# Side-chain substitutions in an antibody Fv designed against Gloeobacter Gsl0182

The starting design was an antibody Fv that sat against a group of β-strands in the Gsl0182 protein of Gloeobacter, held mainly by CDR-H3, CDR-L1 and CDR-L3. All structures, and the effect of every substitution, were inferred from computational predictions rather than measured.

Target sequence: MQRIDVEFYGQEGHPMLAAQTQPKLFVTECGVVLFTYLGLTKFKDDLYDAWQTAVELMDGQTVHGTVVRPPGVLPDLECADDLAQQLWEEDRAA

Starting design: VH: EVQLVESGGVLVKPGGSLKLSCAASGFTFSKYIMSWVRQTPEKRLEWVATISSKGDRIYYTDDVKGRFTVSRDNARNNLFLQMSHLRSEDTGIYYCSRIDRSEPRFFWGRGTTLTVSS VL: DIQMTQSPTSLSVSVGETVTITCRISENTINAVAWYQQKEGKSPQLLVYAANNLEDGVPSRFSGSGSGTQYSLKINSLQSEDFGNYYCQHYRAKRSTFGGGTKVEIK

A model of the two together, with the target as the first chain:
């Protein structure tokens, strides 16, 4: 999962159902994670689904970002766990 | 049917010890974060402790650190709260709570009443 | 520490009135807020999760709203079975904080 700046290229590719594009909230061991769908985008010459992220870490800090996933692959608990753990480890190292 | 049934609440003198239990059924207990929440006689809700699904991370409210220990037995679907050095301020109804991790929902048990009084 | 201020502390209302209960949180949150109803002698029952999602089986006259530091529970056309105590909850990865409660009683 990559945290990146995203450039939008319209709504090409597969259509997503409205229910699939709703915000998704997860409680993980390292933080509470919210995904908000941004749309289909191009990154490194391939198409991806982009999601805005907000992660409320164990210390109360909220980290905002953007991640991409393969088209049609929705964020899930594993994705949320990985993101929150990565950000928590980076926060502690800082 | 999802059920959480707390037990073990009784009258205890100050300074005493007690272990509360929460029996879980109707779901895969080992997949869920669990929490203890108490309700005071004044009807305030106070978070007590949280334990991770694997039991490897445990967090306590400051008021109970050093006095309370949370544990879980995932093989038998039980959550425990071992309490020592009880104070009158610990009096209340103790609930266990299941925390769903995706689109989080919180499910509460029936409660068990602890009274700490001389 | 997170501080949560729930208001009002009590309401005296008639059946059919619309009520709004507010919970203010001392820090911004990403909608990690739930609302509960508690009837006398019962455990708290979930009404709303993630700020604005109605739990299955809860009547549509209940709704949640808000973002950041302020969240509200609204009961449209209050019914006799809606009297009781209401609580907001903020949850983080390791801990929760609860509002002080709102008692809703018949006028």
């Amino acid at each position: 999962m990559q945290r990146i700046d995203v450039e939008f290229y319209g709504q090409e590719g597969h259509p997503m159902l409205a229910a699939q594009t709703q915000p998704k909230l997860f409680v993980t061991e390292c933080g509470v994670v919210l995904f908000t769908y941004l749309g289909l985008t191009k990154f490194k010459d391939d198409l991806y689904d982009a999601w805005q992220t907000a992660v409320e870490l164990m210390d109360g800090q909220t980290v905002h970002g953007t991640v991409v996933r393969p088209p049609g692959v929705l964020p899930d608990l594993e994705c949320a766990d990985d993101l929150a753990q990565q950000l928590w480890e980076e926060d502690r190292a800082a | 049917e999802v059920q959480l049934v707390e037990s073990g609440g009784v009258l205890v003198k100050p300074g005493g010890s007690l272990k509360l239990s929460c029996a879980a059924s109707g779901f895969t207990f080992s997949k869920y974060i669990m929490s203890w929440v108490r309700q005071t006689p004044e009807k305030r809700l106070e978070w007590v402790a949280t334990i991770s699904s694997k039991g490897d991370r445990i967090y306590y409210t400051d008021d109970v650190k050093g006095r309370f220990t949370v544990s879980r037995d995932n093989a038998r679907n039980n959550l425990f709260l071992q309490m020592s050095h009880l104070r009158s301020e610990d009096t209340g109804i103790y609930y266990c709570s299941r925390i769903d991790r995706s689109e989080p929902r919180f499910f509460w048990g029936r409660g068990t009443t602890l009274t700490v009084s001389s | 520490d997170i501080q949560m201020t729930q208001s009002p502390t009590s309401l005296s209302v008639s059946v059919g009135e619309t009520v709004t209960i507010t919970c203010r949180i001392s820090e911004n949150t990403i909608n990690a807020v739930a609302w509960y109803q508690q009837k006398e002698g019962k455990s708290p029952q979930l009404l709303v999760y993630a700020a604005n999602n109605l739990e299955d089986g809860v009547p549509s006259r209940f709704s949640g709203s808000g973002s950041g530091t302020q969240y509200s529970l609204k009961i449209n056309s209050l019914q006799s079975e809606d009297f009781g105590n209401y609580y907001c909850q903020h949850y983080r990865a390791k801990r929760s904080t609860f509002g002080g409660g709102t008692k809703v009683e018949i006028k």

Residues are numbered sequentially along each chain, not by an antibody convention. Binder residues are marked VH or VL, and unmarked residues belong to the target.

CDR-H3 ran alongside a target strand, with backbone hydrogen bonds from VH R101 to V27 and from VH E103 to L25. VH R101 also rested on L77 and formed a salt bridge with D81, while VH S102 lay against F26 and VH P104 against L25 and V27. VL I30 covered a largely hydrophobic patch that included V32, L34 and A54, and VL A50 and VL Y91 both met L25. The acidic E56 took a hydrogen bond from VL T29 and a salt bridge from VL R92.

Each round made one substitution in the template, meaning the best design up to that point.

## Round 1: VH P104→L

The VH P104→L variant was predicted to bind the target less strongly than the template. Proline had rested on L25 and V27, whereas with leucine the complex could not be modelled reliably. Proline restricts the backbone, so it may have held CDR-H3 in a shape suited to pairing with the target strand.

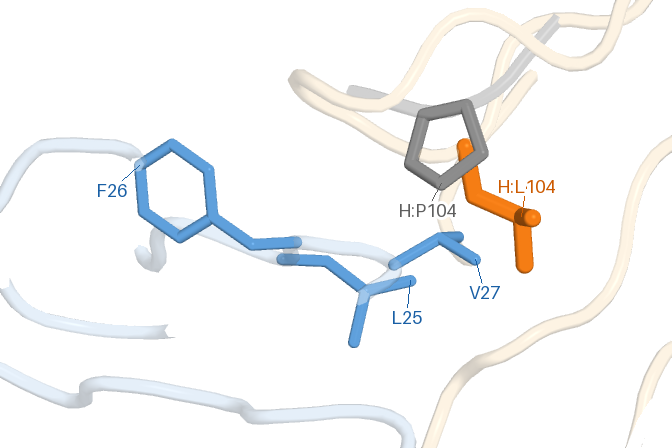
VH P104→L beside L25, F26 and V27, with the old side chain in gray, the new one in orange and target residues in blue. Here and below, any dashes link polar atoms that lie close in one sampled model; some don't hold up in repeat predictions, and the text doesn't count them.

## Round 2: VL A93→S

VL A93→S rendered the Fv more potent in predicted binding than the template. Serine kept alanine's contact with G31 and added hydrogen bonds to the backbone of T28 and E29, while VL K94 gained a salt bridge with E29. A small hydroxyl side chain probably suited the exposed backbone of this turn. The variant became the template.

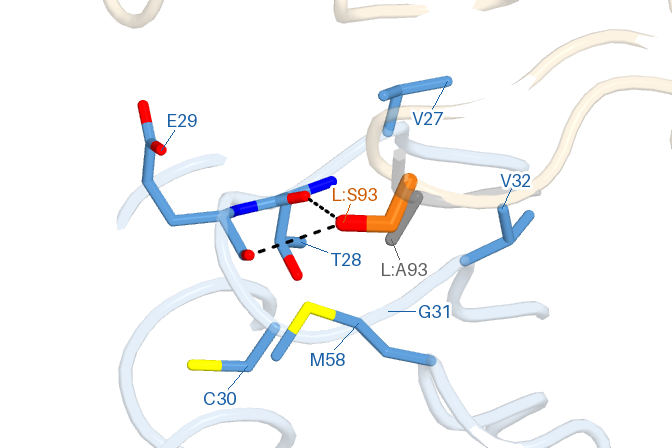
VL A93→S with the target stretch from V27 to V32, and M58.

## Round 3: VL T29→H

Of the template and the VL T29→H variant, the better predicted binder was the template, by a wide margin. Threonine had hydrogen-bonded to E56, and histidine left no dependable binding geometry. Histidine can also donate a hydrogen bond, but its ring may have been too bulky here.

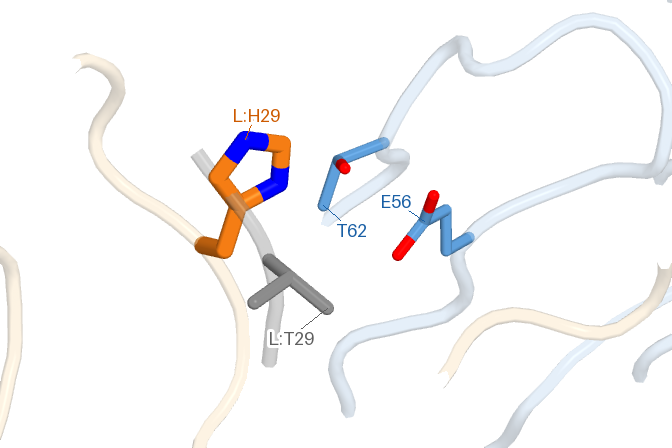
VL T29→H near target residues E56 and T62.

## Round 4: VH S102→G

When VH S102→G was assessed, its computed binding was weaker than the template's. Serine had lain against F26; glycine instead made a backbone hydrogen bond with V27, while VH R101 lost its own bonds to V27 and its contact with L77. New contacts elsewhere, including VH R57 with M58 and VL Y91 with V32, apparently did not compensate. Glycine's flexibility may have let the strand pairing slip.

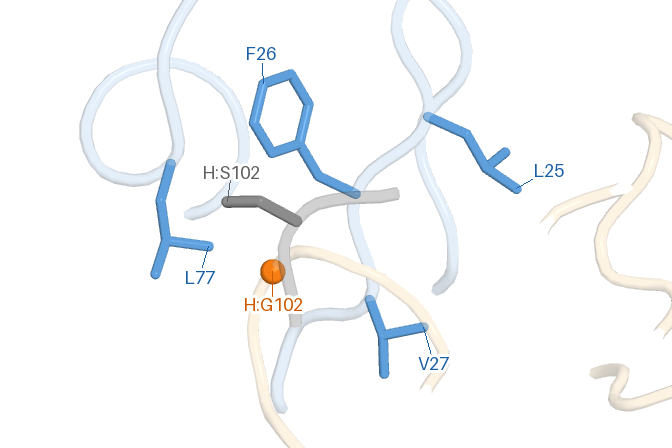
VH S102→G with target residues L25, F26, V27 and L77.

## Round 5: VL T29→Y

VL T29→Y was predicted to leave the Fv far less potent at binding than the template. With tyrosine replacing the threonine that bonded to E56, the Fv could not be placed on the target with any certainty. As with histidine, a ring was probably a poor substitute for a short hydrogen-bond donor.

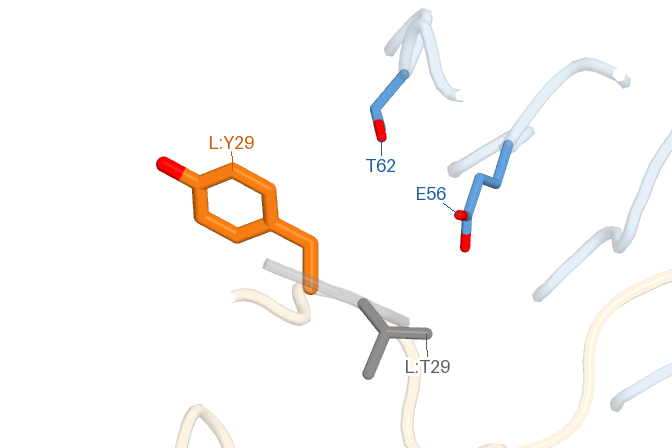
VL T29→Y near target residues E56 and T62.

## Round 6: VL S93→F

Between the template and the VL S93→F variant, the predictions favored the template. Phenylalanine lay against T28 and E29 but could not reproduce serine's hydrogen bonds to their backbone, which was the likely cost. E29 also changed salt-bridge partners, from VL K94 to VH R57, and VL R92 lost contact with G60.

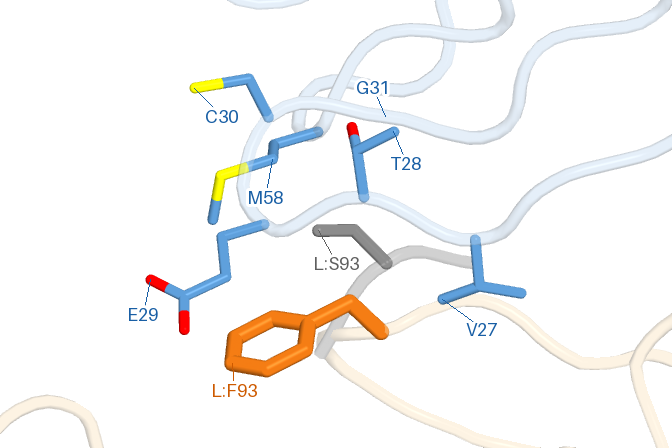
VL S93→F with the target stretch from V27 to G31, and M58.

## Round 7: VL R92→Y

The VL R92→Y variant bound less strongly than the template in the prediction. Arginine had formed a salt bridge with E56 and touched G60, whereas tyrosine yielded no trustworthy arrangement of the complex. Removing a positive charge next to E56 was a plausible cause.

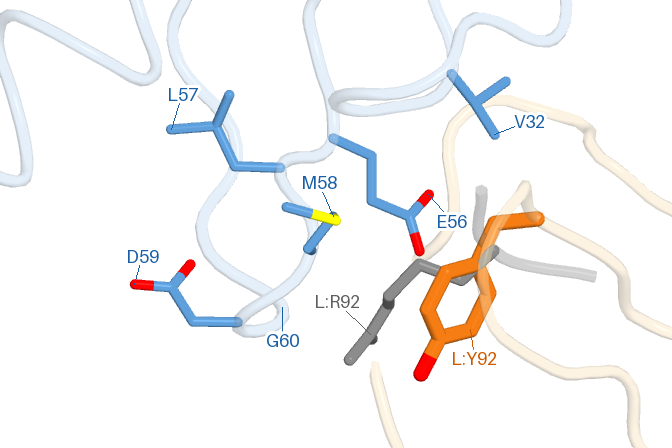
VL R92→Y with V32 and the target stretch from E56 to G60.

## Round 8: VH S52→H

VH S52→H lowered the expected binding potency relative to the template. Serine had only grazed E29; histidine pressed against it, and VH S53 and VH R57 gained hydrogen bonds to that residue. However, the acidic VH D56 now lay close to E29, the VL K94 salt bridge was gone, and CDR-L3 lost contacts with G31 and G60. Repulsion and these losses may have outweighed the new bonds.

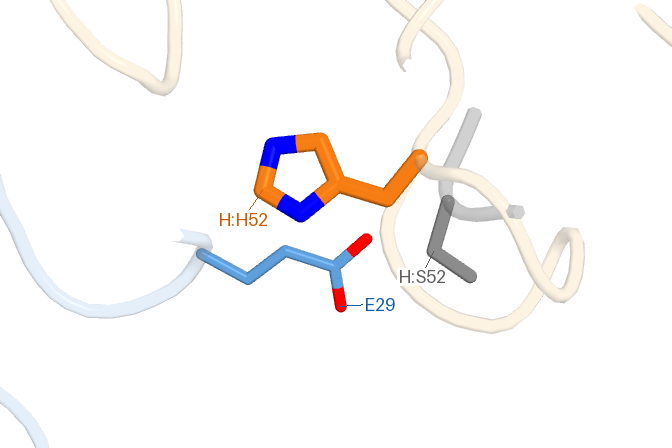
VH S52→H beside target residue E29.

## Round 9: VH E103→R

Of the template and the VH E103→R variant, the template was the stronger computed binder. Glutamate had hydrogen-bonded to the backbone of L25, but arginine made no consistent contact, and the salt bridge from VL K94 to E29 also disappeared. Although arginine has the same backbone groups, its side chain seemed to disturb their pairing with the target.

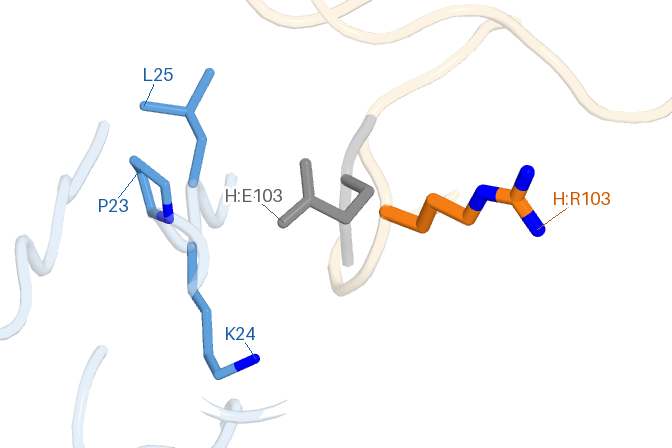
VH E103→R with target residues P23, K24 and L25.

## Round 10: VL T29→K

Modelled binding of the VL T29→K variant was far weaker than that of the template. Lysine might in principle have replaced threonine's hydrogen bond to E56 with a salt bridge, yet no reliable complex emerged. Together with histidine and tyrosine, this suggested that a compact side chain mattered more here than complementary charge.

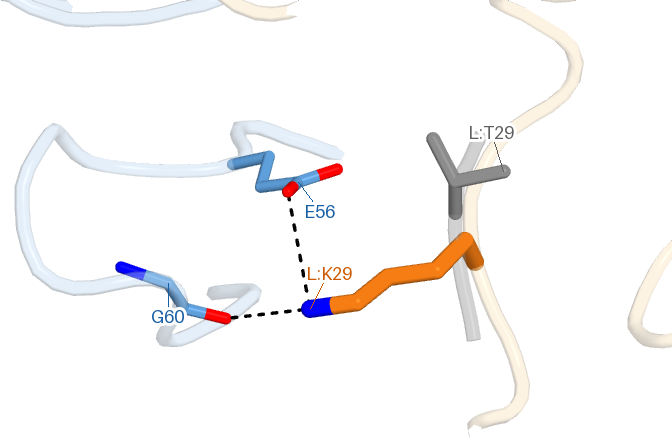
VL T29→K near target residues E56 and G60.

## Round 11: VL K94→F

VL K94→F made the Fv far more potent in predicted binding than the template. Lysine had engaged only E29, through packing, a hydrogen bond and a salt bridge, whereas phenylalanine lay across V27, T28 and E29. VH R57 took over the salt bridge, and the backbone of VL I30 gained a hydrogen bond to E56, although CDR-L3 gave up some packing, including that of VL Y91 on V27. The flat ring probably covered the end of the strand better than a flexible, charged chain. This variant, which retained VL S93, became the template.

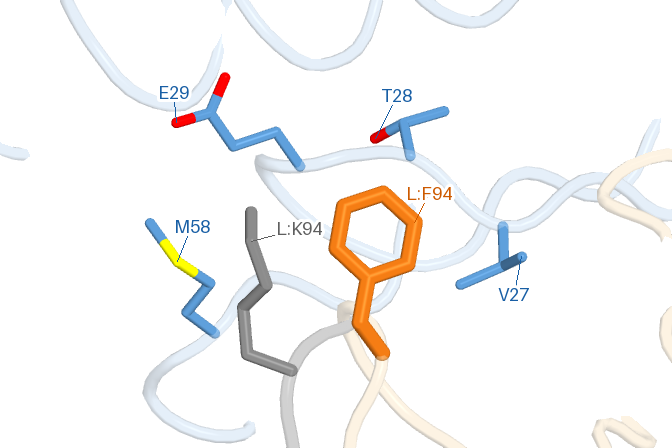
VL K94→F with target residues V27, T28, E29 and M58.

## Round 12: VL A32→V

Between the new template and the VL A32→V variant, the better predicted binder was the template. Alanine had touched the target's V32, and valine reached L25 as well. Elsewhere, VH R101 lost its packing on V27, and E29 left VH R57 for VH I33 and VH S53. The added bulk may have nudged the Fv into a less favorable position.

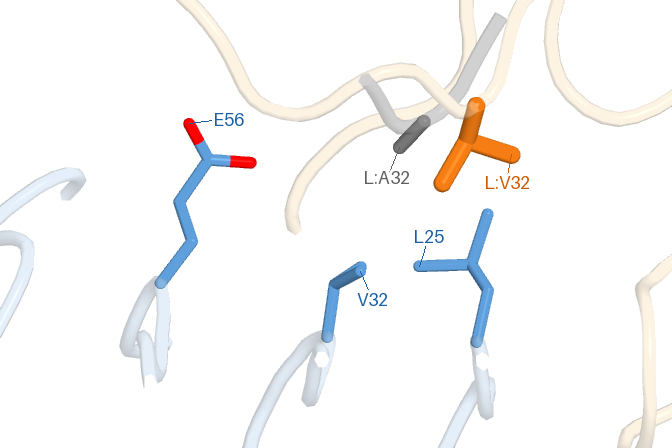
VL A32→V among target residues L25, V32 and E56.

## Round 13: VL F94→M

On assessment, the VL F94→M variant was expected to bind less strongly than the template. Of phenylalanine's partners V27, T28 and E29, methionine kept only E29. VH R101 also lost its packing on V27, and VH D56 approached the like-charged E29. Hydrophobicity alone therefore seemed insufficient without the ring's shape.

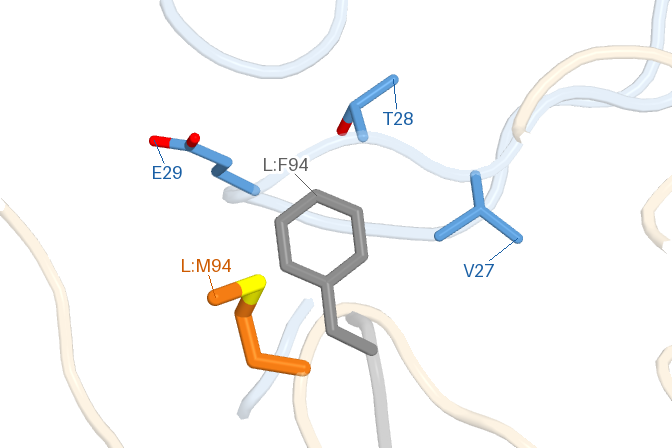
VL F94→M with target residues V27, T28 and E29.

## Round 14: VH R57→P

VH R57→P left the Fv about as potent in predicted binding as the template, and was not carried forward. Arginine had lain against E29 and formed a salt bridge with it, while proline scarcely reached it. That bridge apparently contributed little, as is common when charged groups can interact with water instead.

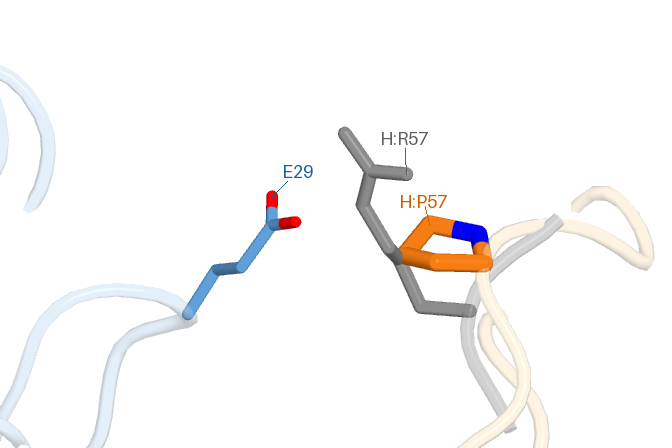
VH R57→P beside target residue E29.

## Round 15: VL F94→W

Of the template and the VL F94→W variant, the template was again computed to bind better. Tryptophan kept the contacts with T28 and E29 but not with V27, while VL S93 gained a hydrogen bond to the backbone of T28. The larger ring system may have been unable to settle against V27 as phenylalanine had.

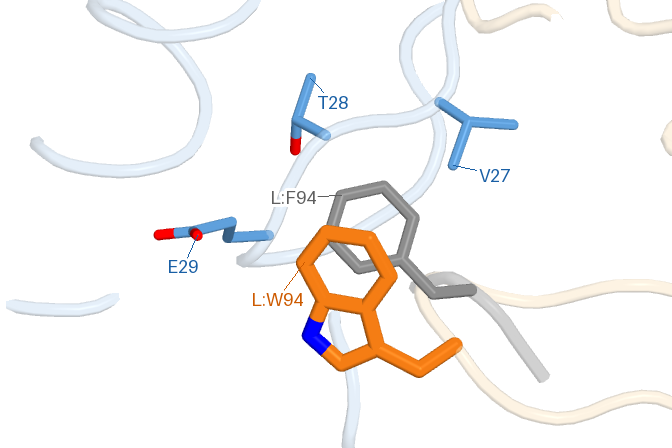
VL F94→W with target residues V27, T28 and E29.

## Round 16: VL F94→D

The VL F94→D variant was predicted to bind far less strongly than the template. Aspartate left V27, T28 and E29 and touched M58 instead. The Fv shifted, with VH R57 losing E29 as VH I33 and VH S53 engaged it. Loss of the ring's packing, compounded by a negative charge near E29, was the probable cause.

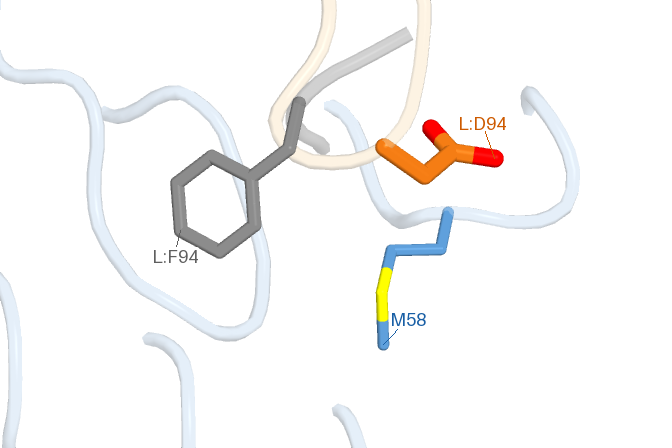
VL F94→D near target residue M58, with the old binder superimposed on the new pose.

## Round 17: VL R92→Y

VL R92→Y, now made alongside VL F94, reduced predicted binding potency relative to the template. Arginine had lain against E56 and M58 and formed a salt bridge with E56. Tyrosine stayed on M58 and hydrogen-bonded to its backbone, but lost E56. Its poorer result on both templates suggested that this charge pair mattered.

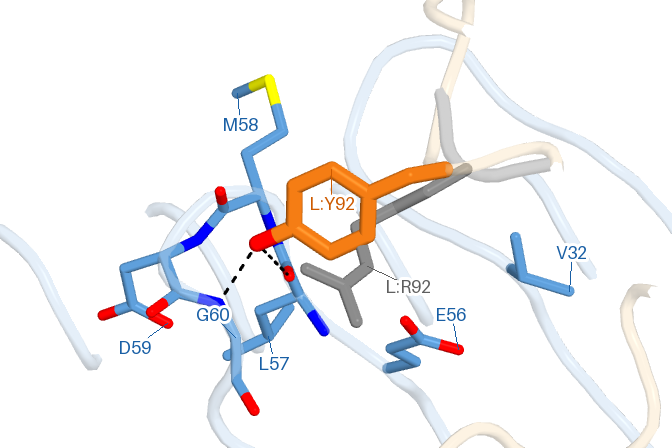
VL R92→Y with target residues including V32, E56 and M58.

## The resulting design

The best design was that of round 11, which carried VL A93→S and VL K94→F. It was predicted to bind far better than the starting design, although its modelled interface was only moderately certain.

Final design: VH: EVQLVESGGVLVKPGGSLKLSCAASGFTFSKYIMSWVRQTPEKRLEWVATISSKGDRIYYTDDVKGRFTVSRDNARNNLFLQMSHLRSEDTGIYYCSRIDRSEPRFFWGRGTTLTVSS VL: DIQMTQSPTSLSVSVGETVTITCRISENTINAVAWYQQKEGKSPQLLVYAANNLEDGVPSRFSGSGSGTQYSLKINSLQSEDFGNYYCQHYRSFRSTFGGGTKVEIK

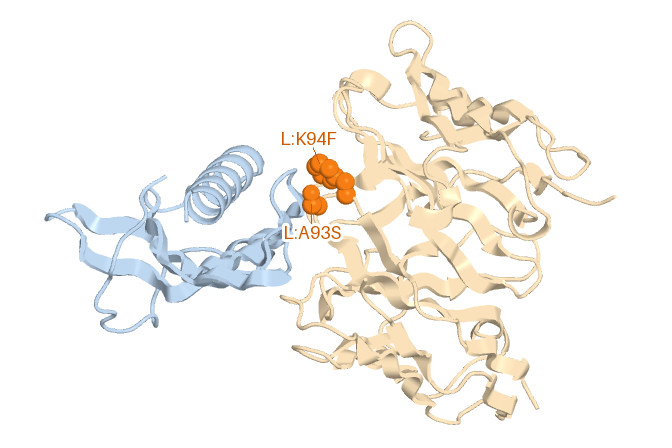
The whole final complex, with the target in pale blue, the binder in pale orange and side chains that differ from the start as orange spheres.

## What the target wanted from a binder

Along the strand from L25 to V27, the predictions favored a well-ordered CDR-H3, with VH R101 and VH E103 pairing backbones, VH S102 and VH P104 packing alongside, and VH R101 reaching D81. Around E56, they favored the short hydrogen-bond donor VL T29 and the positive charge of VL R92, with VL I30 on the hydrophobic patch and a small alanine at VL 32. At the turn around E29, they favored serine at VL 93 for bonding to the backbone and, most strongly, phenylalanine at VL 94, the only residue tried there that packed against V27. The salt bridge from VH R57 appeared dispensable.

The predictions weighed most heavily against large side chains at VL 29 and a negative charge at VL 94. They also disfavored extra bulk at VL 32, VL 93 or VH 52, tyrosine at VL 92, and each substitution tried in CDR-H3.